# Side-chain swaps in a minibinder for P2X purinoceptor 7-like

The target is P2X purinoceptor 7-like from Astrocoeniina.

Target sequence: ESLAPLQREDMAYPLRNVLAMGRGSLDFAEKLLQEKNEPPPPPPSSGDTSPEWCKCNACRPMPNKIENVCCKRVTCITRFQAFNNICLDRDILEVCIKARCDIRADEFNFSMESFRKAAYRQFVLWRFGKLGRGKRRVVPSCVVLSIRRIYPSADGQYMG

Starting binder: NIIHILFKLLEKTARREKMSDEEFEEYNRELDEAFKSKEDIKMFVLMRIYLFEKLGWYGKYYSN

The two are predicted to dock like this:
Amino acid sequence: ESLAPLQREDMAYPLRNVLAMGRGSLDFAEKLLQEKNEPPPPPPSSGDTSPEWCKCNACRPMPNKIENVCCKRVTCITRFQAFNNICLDRDILEVCIKARCDIRADEFNFSMESFRKAAYRQFVLWRFGKLGRGKRRVVPSCVVLSIRRIYPSADGQYMG
Amino acid sequence: NIIHILFKLLEKTARREKMSDEEFEEYNRELDEAFKSKEDIKMFVLMRIYLFEKLGWYGKYYSN
């Protein structure tokens, strides 16, 4: 009784397509190695002063005030192993991107922006589950910063 | 087996918003125990994605 046959069937076509994509695969690996060997600079926000609205001590002021949101946990939500495994791990996020593209019949896109978006989606699903009110959740700044550290924008701009 | 455990954990994920801090920590401890390999994590996220997308339960967010 193996899980593999059912899961492999659900994923087989998208995985084969990604592996068959020659374009960018080498760039993909090089980018991964760069991010591993060049951690985001300990940011200027390495000043340890979290803002007054932050309970978890990992938030920093964001350019847009609507993004000044804390996870509101004494132990910052970014410190849970599950956060790292579900929201930050590149191999996991790649699978998430492929699955979403498969469901929506979209082309695969493995840009840093796509990884950030996948991470934000996985965070909301992991932290809140089903959103019963239909309203959009603001991803806490501690979470955003953790994700941006691993999946940075090339020009430092984070616009929708 | 592992599929059954992951389905139970997935069901808890669907109602996570209402968890207290203690419940959330316990839930994450259960996830860590269930994830013996990266393949287990992949299976969990895939099951969640397909379930939520099929049911129209979208994780909406405001961030870039």

Every complex described here is a computed model, and every binding outcome is a prediction rather than a measurement.

## N28V, M43T and L46W

Problem: In the starting binder, our first parent, N28 grazes target F80, A82 and W126, M43 has no steady contact, and L46 rests on target V95. What do these swaps change?

Solution: The variant is level with the parent by the score, so the parent stays. V28 packs against target F80 and W126, W46 adds target A99, and T43 touches nothing. Binder F35 loses target I86, so gains and losses may cancel.

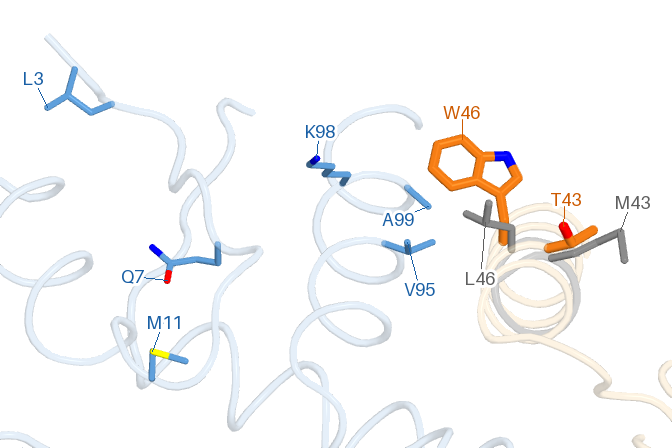
L46W and M43T near target V95, K98 and A99, with old side chains gray, new ones orange and target residues blue. Each close-up shows one of several predicted models, with close polar atoms joined by dashes; some don't hold up in repeat predictions, and the text doesn't count them.

## N1Y and E17A

Problem: Binder N1 makes no steady contact, while E17 lies against target F128 and forms a salt bridge with R137. How do tyrosine and alanine compare?

Solution: By the score, the variant is inferior and is dropped. Y1 finds no partner, and A17 only brushes target F128. Alanine may be too short for this surface, though the swaps are not tested separately.

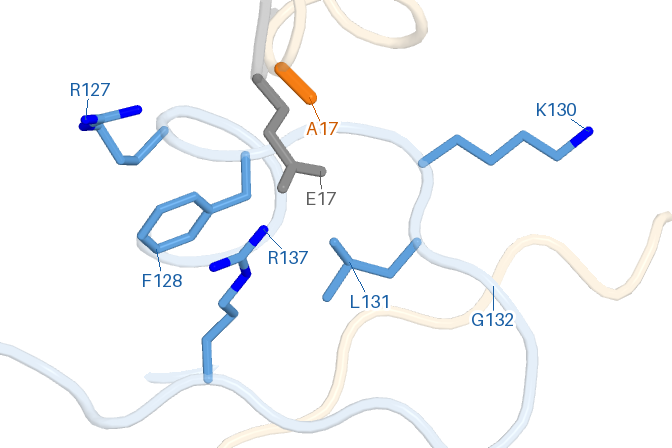
E17A beside target R127, F128 and R137.

## K38Q and F44P

Problem: In the binder's third helix, K38 forms salt bridges with target D89 and D91, and F44 packs against target I86. What follows from swapping both?

Solution: This variant is far inferior by the score and is discarded. It has no reliable modelled placement, so its contacts are unknown. Proline is the likelier cause, since it lacks the backbone NH that a helix needs.

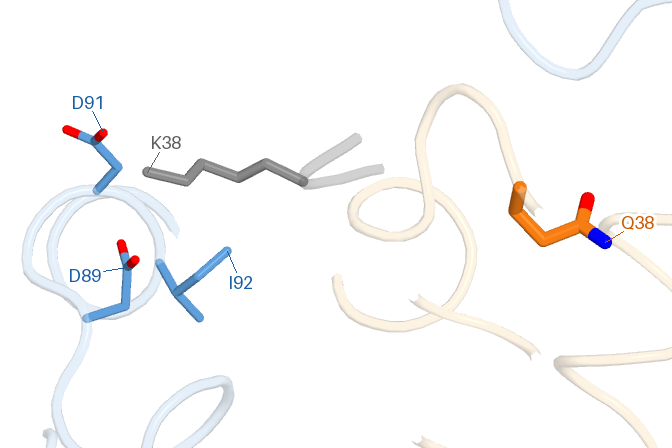
K38Q near target D89, D91 and I92, with the variant overlaid on the parent's pose.

## Y61F

Problem: Binder Y61 rests on target Y120 and R121. Does removing its hydroxyl matter?

Solution: The variant is superior by the score and becomes the parent. F61 keeps both contacts, adds target K117, and hydrogen-bonds through its backbone to target R136. A less polar ring may settle more easily against the hydrocarbon portions of these side chains. The gain comes even though binder E17 loses its salt bridge.

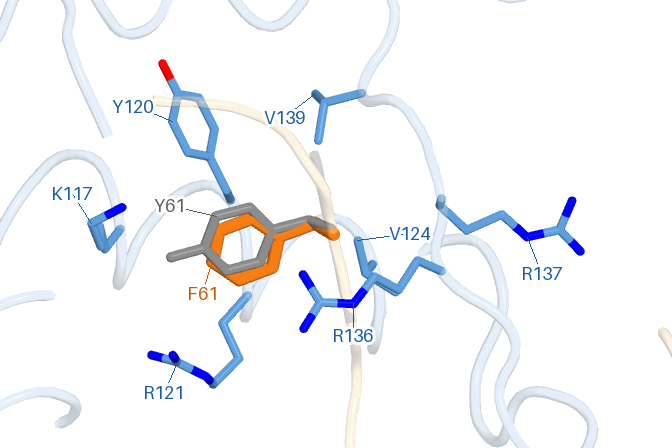
Y61F among target K117, Y120, R121 and R136.

## I49N and W57F

Problem: Binder I49 packs against target C96 and A99, and W57 against target K130. How do a polar amide and a smaller ring fare?

Solution: The pair is superior by the score, and both swaps enter the parent. N49 hydrogen-bonds to target Q122, F57 lies against target R133, and binder Y50 loses target A99 and D102. A matched polar partner may repay the lost hydrophobic packing, but neither swap can be credited alone.

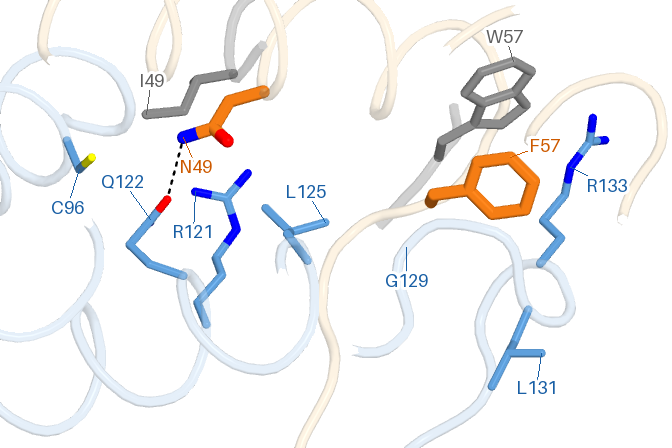
I49N and W57F with target C96, Q122, L125 and R133.

## R16M, R48M and F57W

Problem: Binder R16 sits near the like-charged target R133, R48 hydrogen-bonds to target Q122 and touches L125, and F57 rests on target R133. What happens with two methionines and the tryptophan restored?

Solution: Superior by the score, this variant is the new parent. The binder shifts, with M16 packing against target W126 and R127, and M48 against target L125 and W126. The backbones of binder M16 and M19 hydrogen-bond to target R73, while W57 has no steady contact. Removing positive charge probably suits this basic surface, and flexible methionines can fit around the target's tryptophan, though individual shares are unknown.

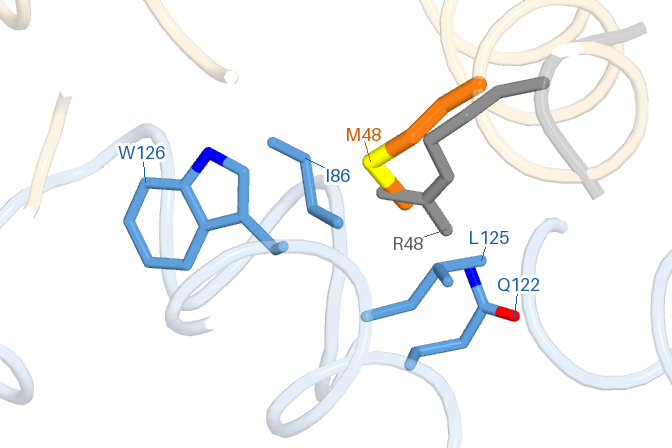
R48M with target I86, Q122, L125 and W126.

## D21E and Y27L

Problem: Binder D21 forms salt bridges with target K55 and R73, and Y27 hydrogen-bonds to target W126. Can a longer acid and a leucine stand in?

Solution: The score puts the variant far below the parent, which stays. In a shifted pose, E21 pairs with target R73 and R127 but not K55, and L27 has no steady contact. Binder M16 and M19 lose their backbone bonds to target R73, suggesting that this network depends on precise geometry.

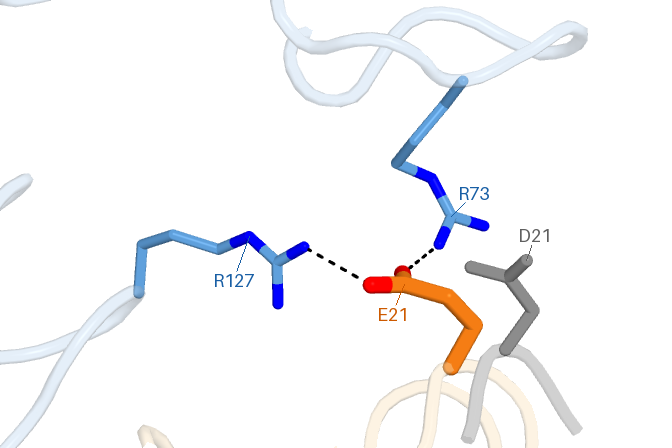
D21E near target R73 and R127, with the parent overlaid on the new pose.

## N28E

Problem: Binder N28 packs against target F80. What does an acid do here?

Solution: The score barely moves, and the parent is kept. E28 retains target F80 and hydrogen-bonds to the backbone of Q81 and A82. As the pose shifts, however, binder E25 loses its bond to target T75 and L31 leaves target A82, perhaps offsetting the gain.

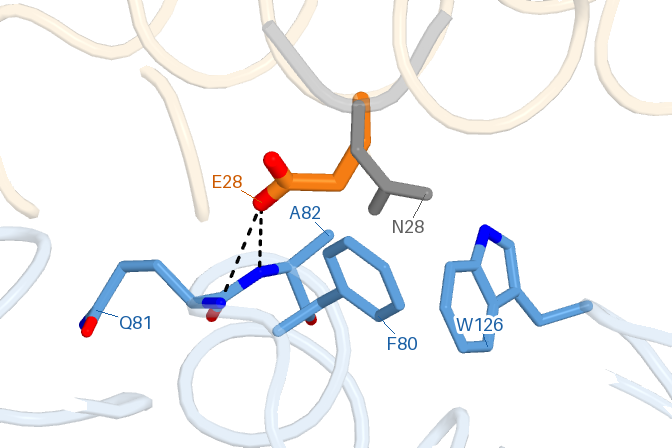
N28E beside target F80, Q81 and A82.

## M19Y, F35A and Y62L

Problem: All three sit in binder loops, where M19's backbone bonds to target R73, F35 covers target I86, and Y62 has no steady contact. What is the combined effect?

Solution: The variant is inferior by the score and is set aside. The pose changes, and L62 gains target R136, R137 and V138, but Y19 and A35 hold no steady contacts. Binder M16 also loses target R73 and W126. The new contacts at the tail apparently cannot replace these.

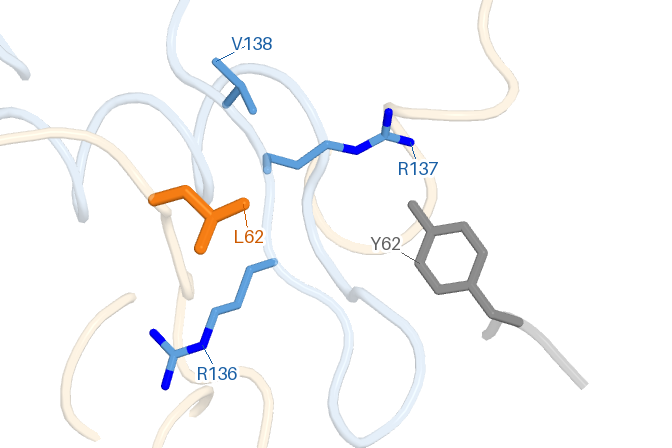
Y62L with target R136, R137 and V138, with the parent overlaid on the new pose.

## K38Y and I41L

Problem: Binder K38 pairs with target D89 and D91, and I41 packs against target N85 and I92. How do an aromatic ring and a differently branched side chain perform?

Solution: The two designs are comparable by the score, so the parent remains. In a shifted pose, Y38 touches target R23, G24, F28 and I92 and bonds to the D91 backbone, while L41 adds target F28. Either packing replaces the salt bridges, or they contribute little.

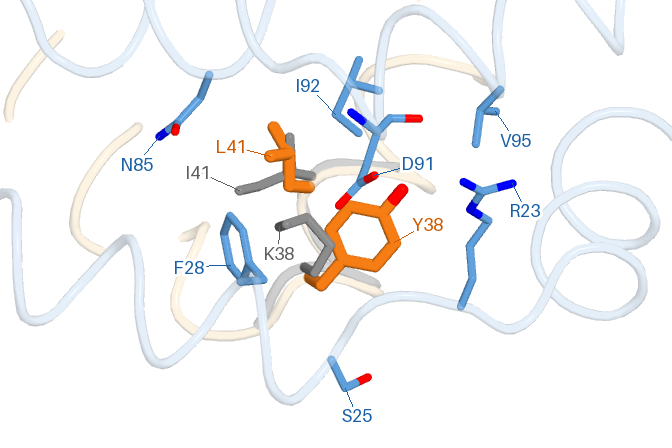
K38Y and I41L near target R23, F28, D91 and I92, with the parent overlaid on the new pose.

## E53T

Problem: Binder E53 forms a salt bridge with target R100 and touches L125. What does a short, neutral side chain change?

Solution: Very little by the score, and the swap is not kept. T53 merely skims target R121, which binder N49 now hydrogen-bonds. The salt bridge seems dispensable, perhaps because neighbors adjust.

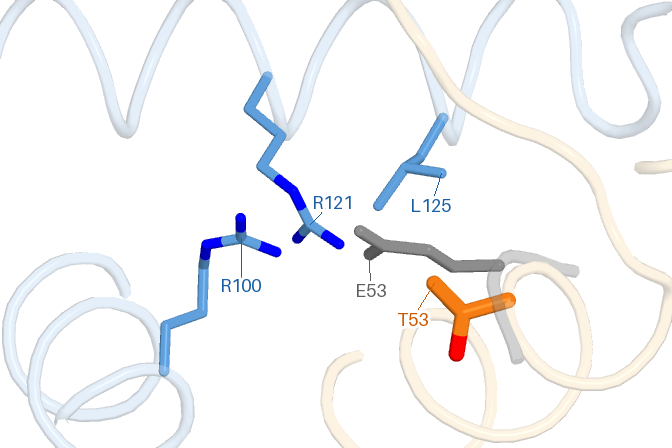
E53T with target R100, R121 and L125.

## M19I, S20A and I41Y

Problem: Binder M19 and S20 both hydrogen-bond to target R73 through their backbones, and I41 meets target N85 and I92. What comes of swapping all three?

Solution: Far inferior by the score, the variant is dropped. No dependable pose emerges, so contacts cannot explain it. The loop swaps might distort the turn facing target R73, or tyrosine might be too bulky where leucine fits.

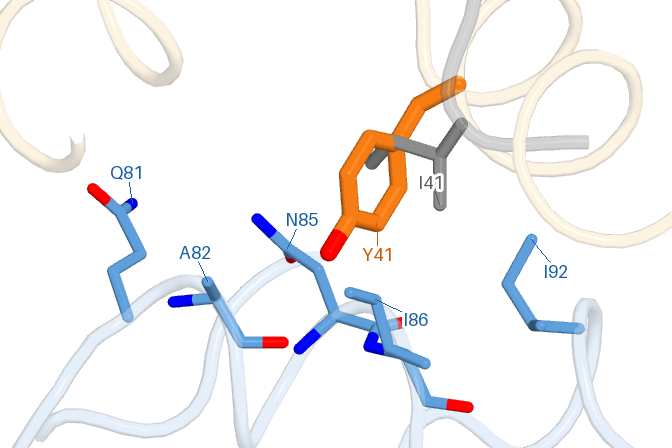
I41Y near target N85, I86 and I92, with the variant overlaid on the parent's pose.

## E17M and K38A

Problem: Binder E17 now rests on target R127, and K38 pairs with target D89 and D91. Do their charges matter?

Solution: The variant roughly ties by the score, leaving the parent in place. M17 packs against target F128 and L131, while A38 has no steady contact. Together with K38Y, this suggests that the lysine is optional and strengthens the earlier case against F44P.

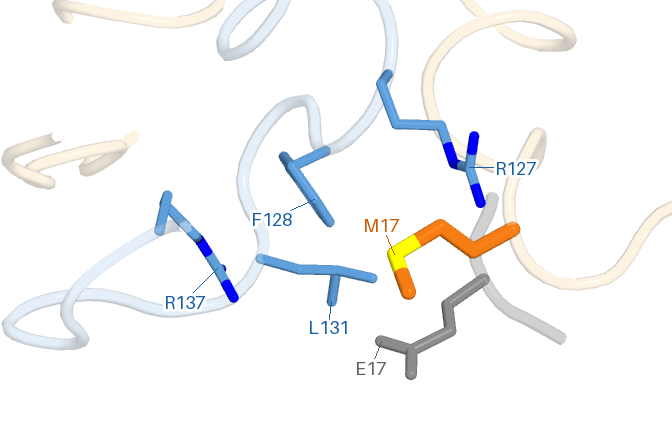
E17M among target R127, F128 and L131.

## D21E, F24R and D32A

Problem: Binder D21 pairs with target K55 and R73, F24 packs against target R73, I77 and F80, and D32 grazes target Q81 and A82. How does this combination fare?

Solution: It is far inferior by the score and is not carried forward. The binder moves, and none of the new residues holds a steady contact. Arginine plausibly suits neither the hydrophobic patch nor the nearby positive charge, although D21E, present in another large drop, may share the blame.

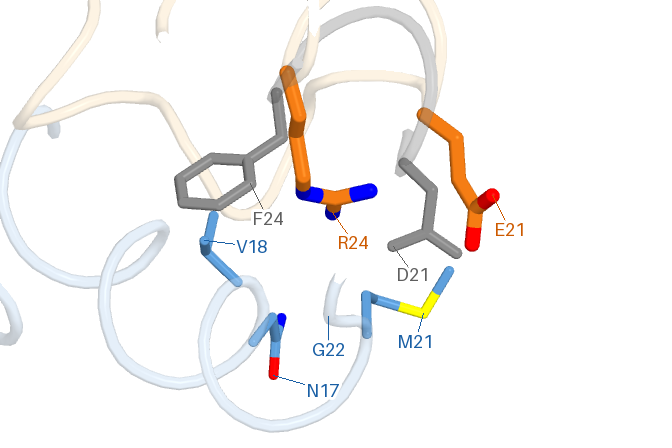
D21E and F24R near target N17, V18, M21 and G22, with the parent overlaid on the new pose.

## Y27F, D32N and K42Q

Problem: Binder Y27 hydrogen-bonds to target W126, D32 brushes target Q81 and A82, and K42 lies along target I92 and V95. What do these modest chemical changes do?

Solution: The parent stays, as the variant is far inferior by the score. Q42 keeps both contacts and N32 rests on target Q81, but F27 only grazes target W126, which binder T13 and M16 also lose. Both swaps at position 27 remove the hydroxyl and accompany large drops, implicating its hydrogen bond without isolating it.

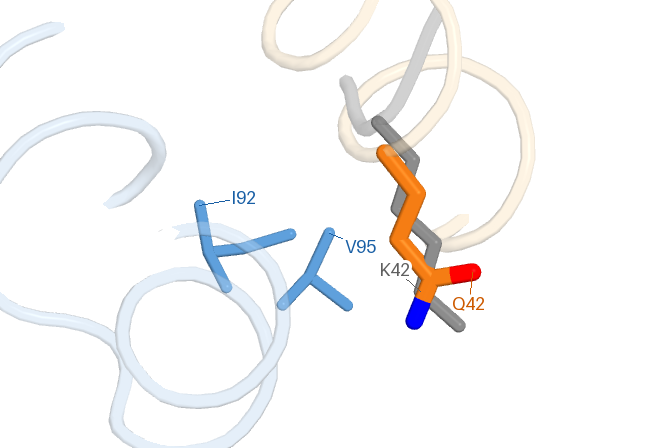
K42Q against target I92 and V95.

## V45L and Y58Q

Problem: Binder V45 packs against target I86 and I92, while Y58 lies on target G129, K130 and L131 and bonds to that loop's backbone. What do leucine and glutamine bring?

Solution: The result is inferior by the score, and neither swap is kept. L45 retains its partners, and Q58's backbone bonds to target R121. The pose shifts and binder F35 and F44 both lose target I86, so the larger leucine may be pushing its neighbors away.

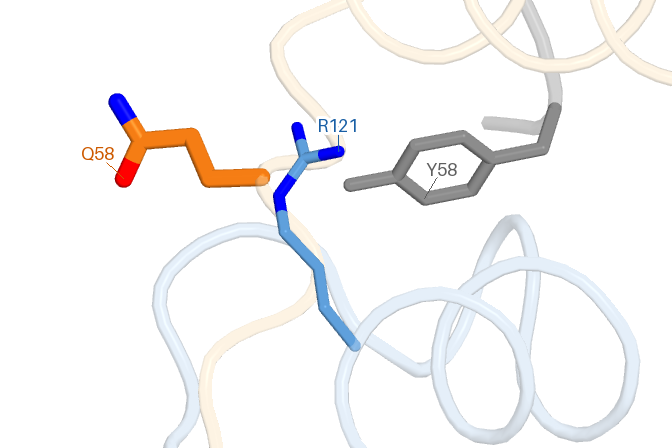
Y58Q near target R121, with the parent overlaid on the new pose.

## E17W and L31I

Problem: Binder E17 touches target R127, and L31 touches target A82. How are a large ring and a branched isomer received?

Solution: By the score it is a draw, and the parent is retained. W17 packs against target L131, and I31 keeps target A82. Position 17 appears to accept varied side chains that are long enough to reach the target.

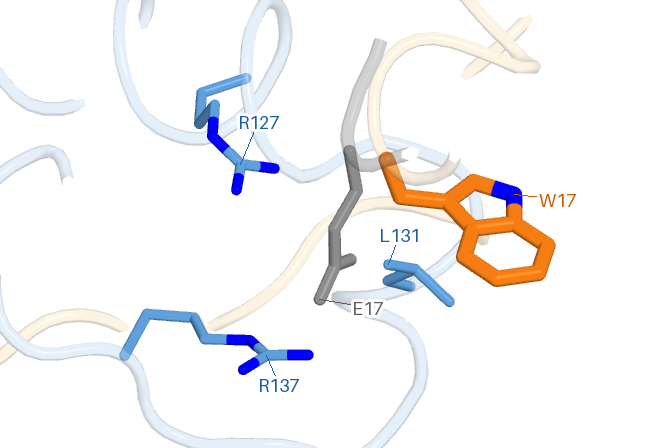
E17W with target R127, L131 and R137.

## L46A and Y58F

Problem: Binder L46 rests on target V95, and Y58 packs and hydrogen-bonds along the target loop from G129 to L131. What does trimming both do?

Solution: The score is essentially unchanged, and the parent stays. Neither A46 nor F58 keeps a steady contact, so the lost interactions seem to count for little. That points toward V45L in the earlier V45L and Y58Q pair, though glutamine itself could also be unfavorable.

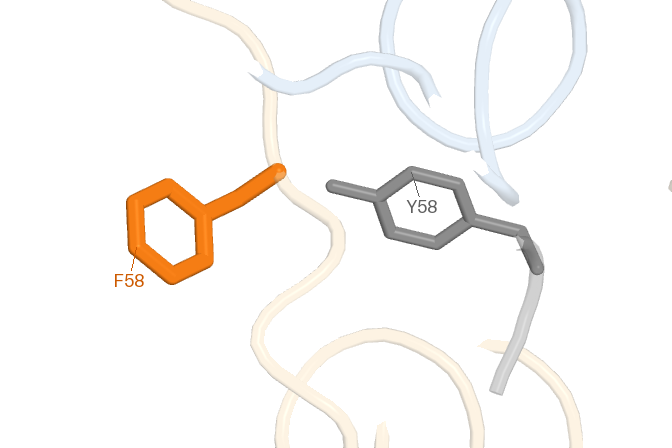
Y58F with the parent overlaid on the new pose, and no target residue close enough to be drawn.

## What the predictions favor

The best design carries R16M, R48M, I49N and Y61F. It is far superior to the start by the score, and its interface is modelled with confidence.

Final binder: NIIHILFKLLEKTARMEKMSDEEFEEYNRELDEAFKSKEDIKMFVLMMNYLFEKLGWYGKFYSN

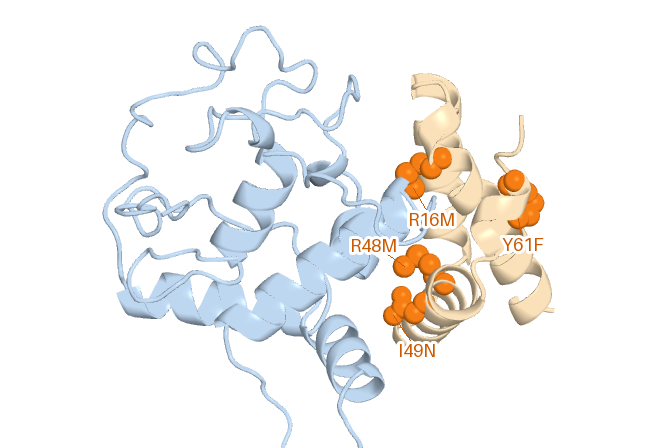
The whole final complex, with the target pale blue, the binder pale orange and side chains that differ from the start as orange spheres.

The predictions favor a binder that holds target R73 and W126 together. Around target R73, that means a short acid at binder 21, an aromatic F24, and backbone hydrogen bonds from positions 16, 19 and 20. Around target W126, it means uncharged, flexible methionines at binder 16 and 48 and a hydrogen-bonding Y27. Most of these preferences are inferred from combined swaps.

The target's I86 and I92 patch appears to suit hydrophobic side chains of about the present size, supplied by binder F35, I41, F44 and V45. Binder N49 offers target Q122 a polar partner. Phenylalanine is favored over tyrosine at binder 61, although it holds no steady contact in the final model.

Binder positions 28, 38, 46 and 53 look tolerant, as does 17 with a long side chain, and extra contacts there bring no clear predicted gain. The models argue against proline in the third helix, added bulk at binder 45, positive charge facing the target's arginines, and swaps that unsettle the network around target R73 and W126.